A glutamate stands out among the leucines and aromatic rings of this helical site on a histidine kinase domain-containing protein from Methanobacterium. Facing it is a 64-residue minibinder with two helices. All structures and effects described here are computed, and none comes from a binding experiment.

Target sequence: MAMIYEKLYQSPDLTHLNIKSYVESFVSNLFFLYGVETGTIQTQIEVSDIEMGIDTAIPLGLIINELVTNSLKYAFPEGAKEKKLKISLTKNGELFKLEIADNGVGILESELENPKTLGLQLVKNLVNQLNGTMNINVDNGTMVEVLFEELKYKKRI

Starting binder: SDFERFVLDLVEYGVIKYSEKYREELKNADEDDEEYIKMLKDILKVLEEQYEMVMKQKEKLKKQ

Predicted complex (target, then binder):
Amino acid sequence: MAMIYEKLYQSPDLTHLNIKSYVESFVSNLFFLYGVETGTIQTQIEVSDIEMGIDTAIPLGLIINELVTNSLKYAFPEGAKEKKLKISLTKNGELFKLEIADNGVGILESELENPKTLGLQLVKNLVNQLNGTMNINVDNGTMVEVLFEELKYKKRI
Amino acid sequence: SDFERFVLDLVEYGVIKYSEKYREELKNADEDDEEYIKMLKDILKVLEEQYEMVMKQKEKLKKQ
Repeated sequence: MAMIYEKLYQSPDLTHLNIKSYVESFVSNLFFLYGVETGTIQTQIEVSDIEMGIDTAIPLGLIINELVTNSLKYAFPEGAKEKKLKISLTKNGELFKLEIADNGVGILESELENPKTLGLQLVKNLVNQLNGTMNINVDNGTMVEVLFEELKYKKRI
Repeated sequence: SDFERFVLDLVEYGVIKYSEKYREELKNADEDDEEYIKMLKDILKVLEEQYEMVMKQKEKLKKQ
């Protein structure tokens, strides 16, 4: 474990990654894991082709993992039609905006108040680690918006 | 592919890093703060599920 961490942070080539490739790889892996056949969910991925530091990309990946997993597991009950999932990550200046939206049944109010099964407590904590904000809109599905800035690595003694 | 393996390695690292963070917070939590303790346990359960998902994906890559 510590060996992987040391390797990642001591190599200049491993401190940044292409965020579009990263997000696309995440979504592909999740679709494969949950058995999503091609064309069963209309998926739109709109991610800026930019570099991101690994210190920011790691918690971001966990956020995306939980939010996309929530849509795949809970948004579309059996028999749902015209399933849509949008994943957007854009940067304007130093500010990143992540949007993950589905047209499913929407998060129940009880889950918003007591988010045990959707991983929203983890997501909220990771967003706080990024010094960001999170908003959830439930209107013909669920849209989650996360605003954040890139973390900066600092060596501390 | 090599990039897919790299992405899975990053996710695994993230799961372990944040699991260690939240276990430490749970160890240091005020035992009377029942809601905070439950939140930490729920977070750790989700991270454990993410770890299992990553391990399954890494196994599938080995079989290719």

That glutamate, target Glu66, forms a hydrogen bond with binder Gln50. Mutations always refer to the binder, and each variant is built on and compared with the current lead, initially the starting design.

## Variant 1

Introducing p.Leu10Phe/p.Gln57Tyr is expected to lower affinity sharply, with no reliable complex modelled. Binder Leu10 nestles among target Leu8, Tyr22, Ile54 and Ile58, while Gln57 hydrogen-bonds to the backbone of target Asn29. Either new ring could be too bulky.

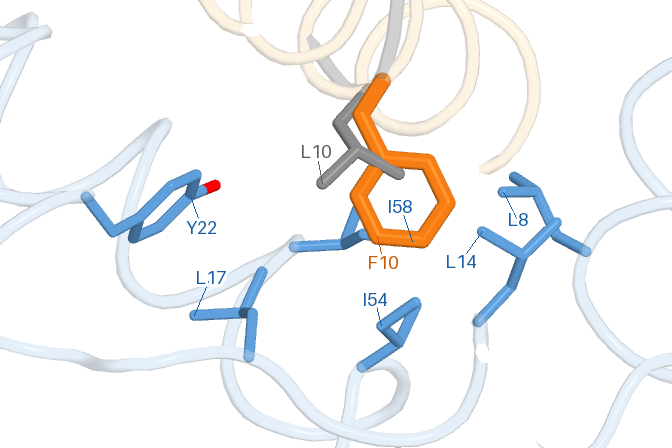
The p.Leu10Phe mutation overlaid on the earlier pose, old side chain gray and new orange, with target residues including Tyr22, Ile54 and Ile58 in blue. Each close-up shows one of several predicted models, with close polar atoms joined by dashes; the description keeps to bonds found in a majority of the models.

## Variant 2

The prediction flags p.Lys21Glu/p.Ile43Val as probably far looser than the current lead, with no dependable placement. Valine trims the side chain resting on target Gln121 and Leu122, and glutamate reverses a charge near target Gln129. Their effects cannot be separated.

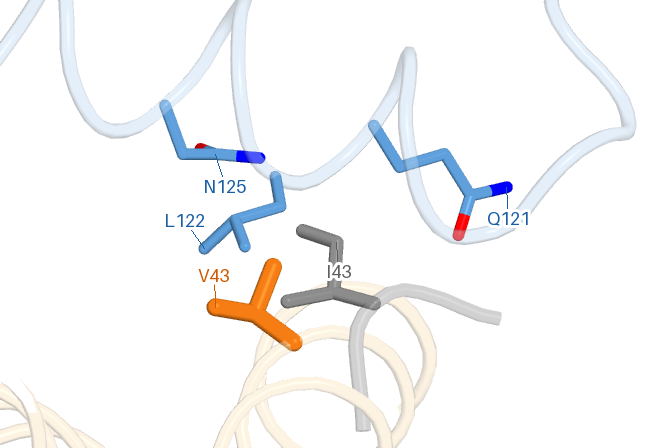
The p.Ile43Val mutation near target Gln121, Leu122 and Asn125.

## Variant 3

The binder bearing p.Gly14Ala/p.Ile43His/p.Leu47Ile/p.Gln50Tyr is predicted to stick far worse, and its position becomes uncertain. The mutations reshape side chains covering target Leu122, replace the partner of Glu66 and add a methyl near target Ile58 and Leu62. Any could contribute.

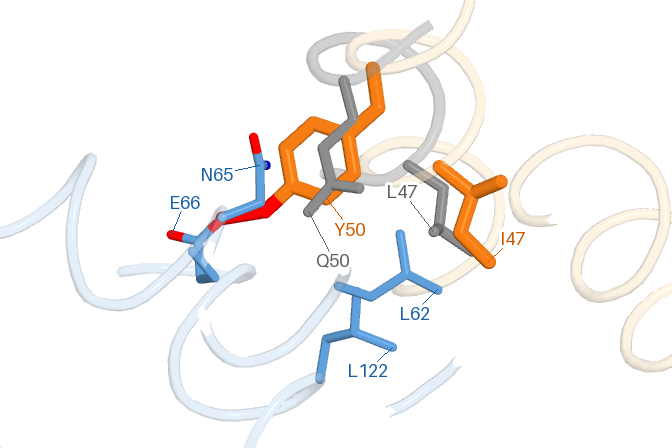
The p.Gln50Tyr and p.Leu47Ile mutations with target Leu62, Asn65, Glu66 and Leu122.

## Variant 4

It seems from the model that p.Val15Ile/p.Gln57Asn binds more strongly, and it becomes the current lead. Ile15 settles against target Leu62, which valine only grazed. The shorter Asn57 still touches target Asn29, though without the backbone hydrogen bond in this model. Better hydrophobic coverage is a plausible, unisolated cause.

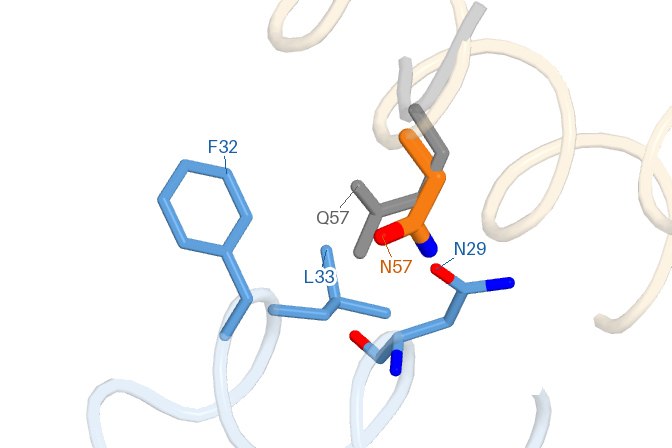
The p.Gln57Asn mutation beside target Asn29, Phe32 and Leu33.

## Variant 5

The combination p.Glu4Leu/p.Asp9Asn/p.Val11Leu/p.Lys21Ile is expected to leave affinity about intact and is set aside. Leu4 reaches target Asn29, Phe32 and Leu33, and Leu11 adds target Asn65 to its Phe26 contact. Asn9 only skims the surface, and Ile21 has no steady partner. Losses elsewhere, including a hydrogen bond from binder Gln50 to the target Leu62 backbone, may offset the gains.

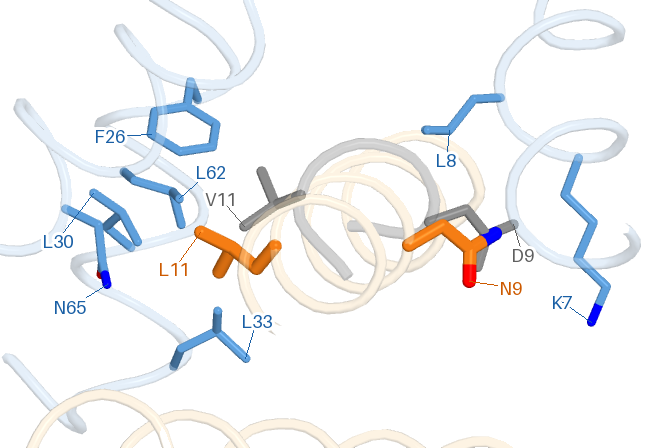
The p.Val11Leu and p.Asp9Asn mutations with target Lys7, Leu8, Phe26 and Asn65.

## Variant 6

Alone, p.Val11Leu is flagged as probably tighter in the prediction and is carried forward. Leucine keeps the contact with target Phe26 and extends to Gly61. Glycine leaves room on a helix surface, which the longer side chain presumably fills.

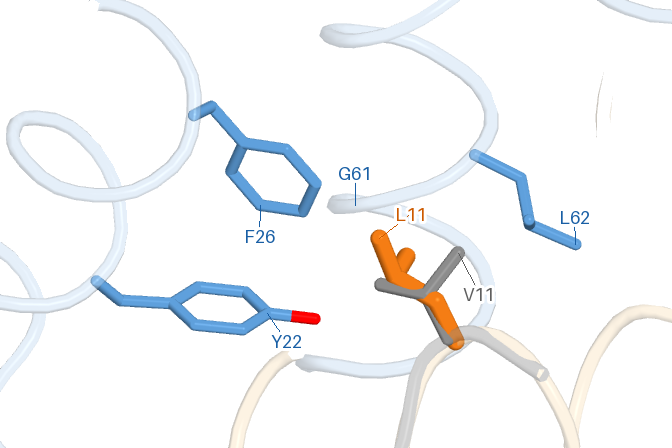
The p.Val11Leu mutation among target Tyr22, Phe26, Gly61 and Leu62.

## Variant 7

With p.Ser19Leu/p.Val46Thr, the binder is modelled as sticking far worse, without a trustworthy pose. Ser19 has no steady target contact, whereas Val46 lies against target Leu118, Gly119 and Leu122. Putting a hydroxyl into that greasy patch is the likelier cause, though it is not tested alone.

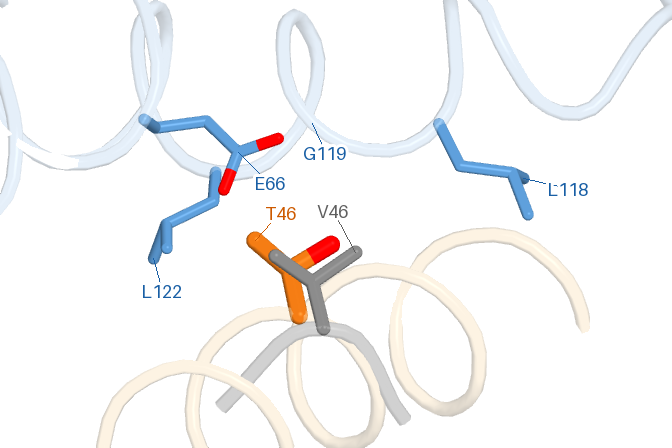
The p.Val46Thr mutation overlaid on the earlier pose near target Leu118, Gly119 and Leu122.

## Variant 8

The p.Lys45Glu/p.Lys58Met variant seems, by computation, to bind about as strongly as the current lead, which stays. Neither new residue engages the target, and the old lysines offered only a glancing contact from position 58 to target Ile4. Binder Leu10 loses target Leu8 at little apparent cost.

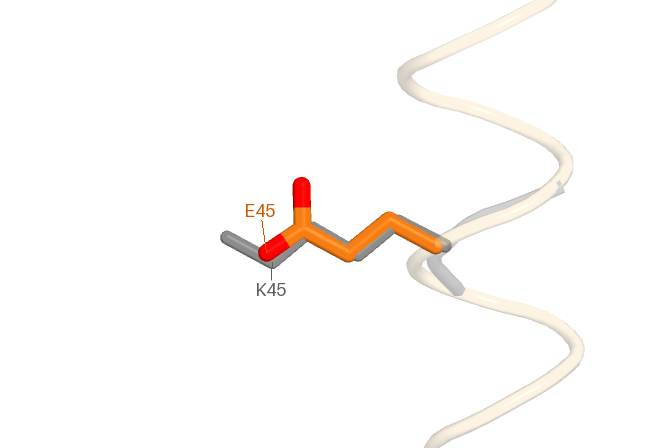
The p.Lys45Glu mutation, with no target residue close enough to draw.

## Variant 9

Making p.Glu4Gln/p.Glu12Lys/p.Asp30Lys/p.Lys45Glu is expected to raise affinity, and all four mutations enter the current lead. Where glutamate merely brushed target Ser28 and Asn29, Gln4 hydrogen-bonds to both, and its backbone also bonds to Asn29. Binder Phe6 gains target Leu17. The other new residues have no steady target contacts, so the amide, able to donate as well as accept hydrogen bonds, is the most visible explanation, though charge changes may contribute.

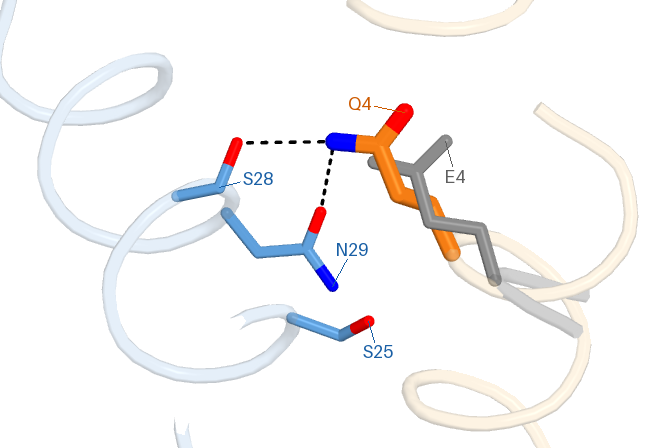
The p.Glu4Gln mutation facing target Ser25, Ser28 and Asn29.

## Variant 10

Modelling flags p.Gln4Glu/p.Lys60Leu as probably much looser, with no convincing complex. Glutamate removes the donor amide facing target Ser28 and Asn29. Leucine cannot replace the hydrogen bonds from Lys60 to the backbone of target Phe32 and Leu33. Earlier leads tolerated Glu4, so that reversal alone may not explain the drop.

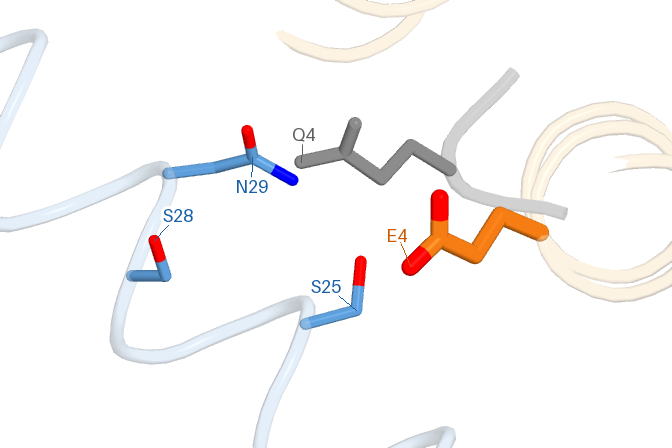
The p.Gln4Glu mutation by target Ser25, Ser28 and Asn29.

## Variant 11

The binder carrying p.Gln4His/p.Asn57Gln is predicted to stick worse. His4 bonds to target Ser25 instead of Ser28 and Asn29. In the current lead, Asn57 now hydrogen-bonds to the target Asn29 backbone, and Gln57 loses that bond while staying against Asn29 and Leu33. Both changes thus loosen the polar network around one target residue.

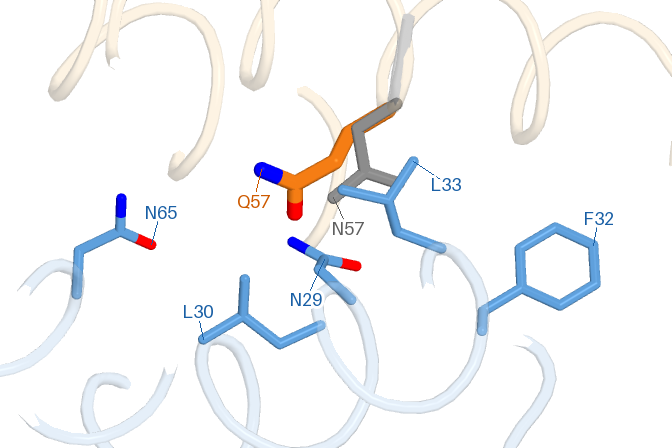
The p.Asn57Gln mutation near target Asn29, Phe32 and Leu33.

## Variant 12

It appears from the prediction that p.Val7Ile binds less strongly. Valine fits against target Tyr22, Ser25 and Phe26, while isoleucine keeps the aromatic contacts but loses Ser25. The spot may already be full, so that an extra carbon spoils the fit.

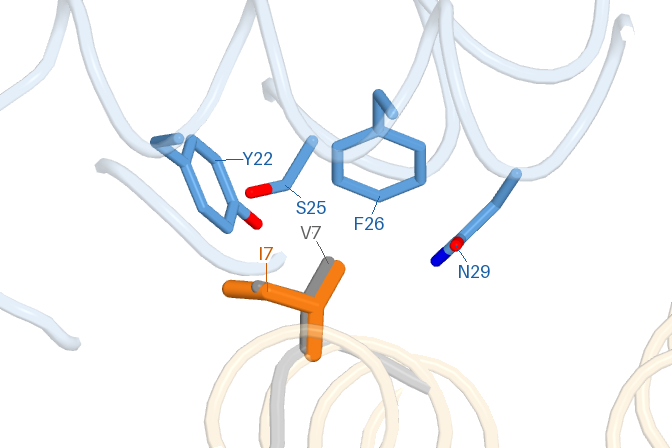
The p.Val7Ile mutation against target Tyr22, Ser25 and Phe26.

## Variant 13

The mutation p.Leu47Tyr is expected to lower affinity greatly. Tyrosine still touches target Leu122, but binder Ile43 loses target Gln121 and Leu122, and binder Tyr22 no longer rests on target Asn125. The large ring probably props its neighbors away from the target helix.

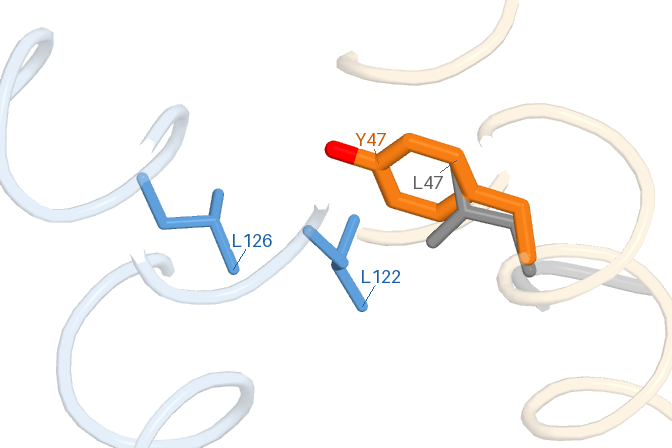
The p.Leu47Tyr mutation beside target Leu122 and Leu126.

## Variant 14

The model flags p.Leu10Met/p.Leu11Ala/p.Lys12Glu/p.Gln50Met as probably far looser and cannot place it reliably. Leu10 touches target Tyr22, Ile54 and Ile58, Leu11 spans target Phe26, Leu62 and Asn65, and Lys12 has no steady partner. Both leucine contacts are altered, and Met50 cannot donate a hydrogen bond to Glu66, leaving several possible causes.

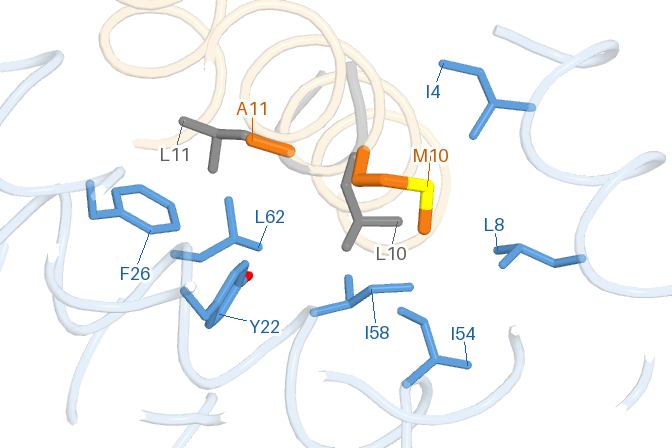
The p.Leu10Met and p.Leu11Ala mutations overlaid on the earlier pose among target Tyr22, Phe26, Ile58 and Leu62.

## Variant 15

Bearing only p.Leu11Ala, the binder is predicted to stick far worse, again without a credible pose. A methyl presumably leaves a cavity between target Phe26 and Leu62. The order here, alanine below valine below leucine, suggests that this pocket rewards filling.

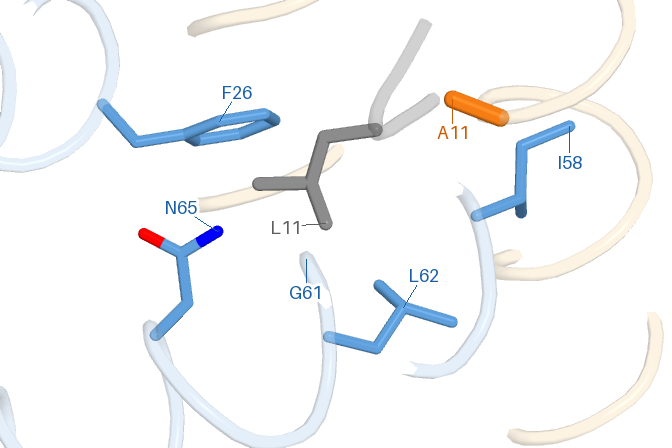
The p.Leu11Ala mutation among target Phe26, Gly61, Leu62 and Asn65.

## Variant 16

In the model, p.Lys21Ser/p.Asn57His seems to bind much less strongly, and no firm arrangement emerges. Serine shortens a side chain lying on target Gln129, and histidine puts a ring where Asn57 bonds to the target Asn29 backbone. Position 21 tolerated isoleucine in variant 5, which points tentatively to the histidine.

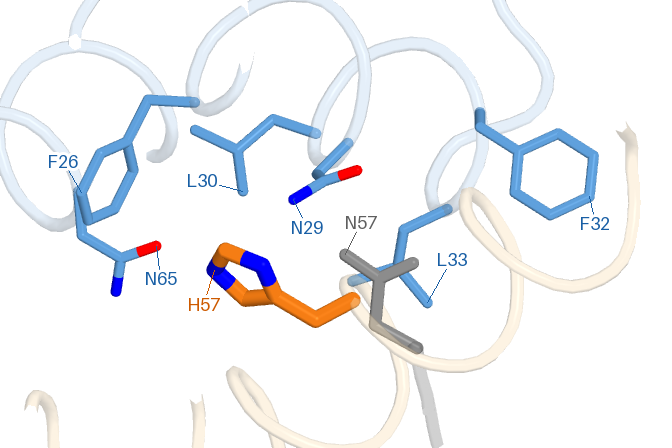
The p.Asn57His mutation overlaid on the earlier pose near target Asn29, Phe32 and Leu33.

## Variant 17

The change p.Asn57Asp is expected to lower affinity. Aspartate still touches target Asn29 and Leu33 but loses the backbone hydrogen bond, and the backbone of binder Gln4 also releases Asn29. Since the shape hardly changes, the missing donor or the added charge is probably responsible.

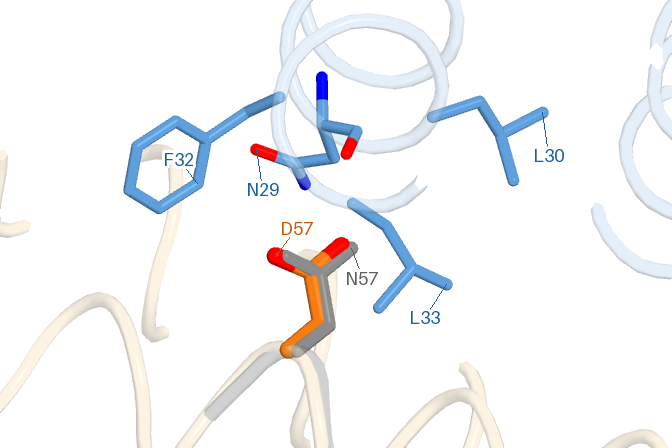
The p.Asn57Asp mutation next to target Asn29, Leu30, Phe32 and Leu33.

## Variant 18

The computation flags p.Ile16Gln/p.Leu61Met as probably indistinguishable from the current lead, which is retained. Gln16 keeps the contact with target Met1, and Met61 the one with target Phe32. Both positions appear tolerant, although binder Gln4 drops its side-chain bond to target Asn29 and binder Met53 loses target Leu30.

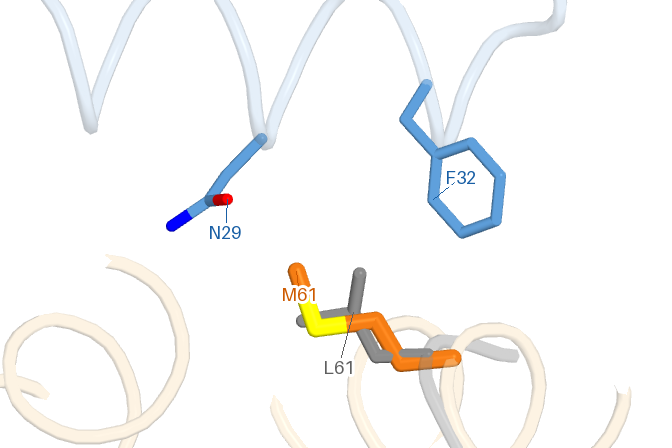
The p.Leu61Met mutation near target Asn29 and Phe32.

## Variant 19

The binder with p.Asp42Phe is predicted to stick worse. Phenylalanine keeps aspartate's contact with target Leu118 and adds Gln121, so the contacts do not explain the decline.

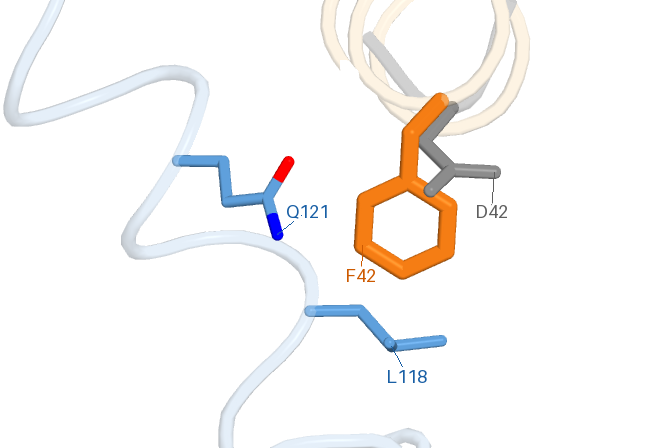
The p.Asp42Phe mutation beside target Leu118 and Gln121.

The best design overall is variant 9, which carries p.Glu4Gln/p.Val11Leu/p.Glu12Lys/p.Val15Ile/p.Asp30Lys/p.Lys45Glu/p.Gln57Asn relative to the start. It is predicted to bind far better than the starting design, with a confidently modelled interface.

Final binder: SDFQRFVLDLLKYGIIKYSEKYREELKNAKEDDEEYIKMLKDILEVLEEQYEMVMKNKEKLKKQ

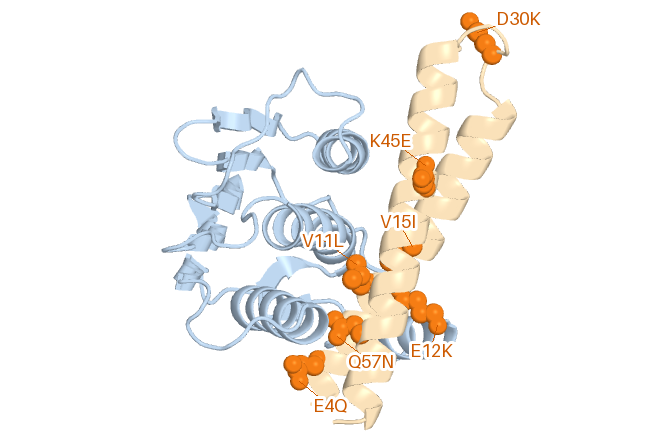
The whole final complex, target pale blue and binder pale orange, with side chains that differ from the start as orange spheres.

The predictions favor aliphatic side chains sized closely to this target's hydrophobic surface. On the binder's first helix, Leu11 fills the space by target Phe26 and Leu62, and Val7 fits beside target Tyr22 and Ser25. Leu10 and Ile15 extend this layer, though neither is tested alone. On the second helix, Ile43, Val46 and Leu47 cover target Leu122.

Around that core, the predictions favor neutral amides: binder Gln4 toward target Ser28 and Asn29, Asn57 toward the Asn29 backbone, and Gln50 toward Glu66, with Lys60 bonding to the backbone of target Phe32 and Leu33. Of these, only Asn57 is probed by a single mutation. Binder positions 16, 45, 58 and 61 look permissive. The changes to avoid, on these predictions, are shrinking position 11, enlarging position 7, placing an acid at 57, and adding aromatic bulk at 42 or 47.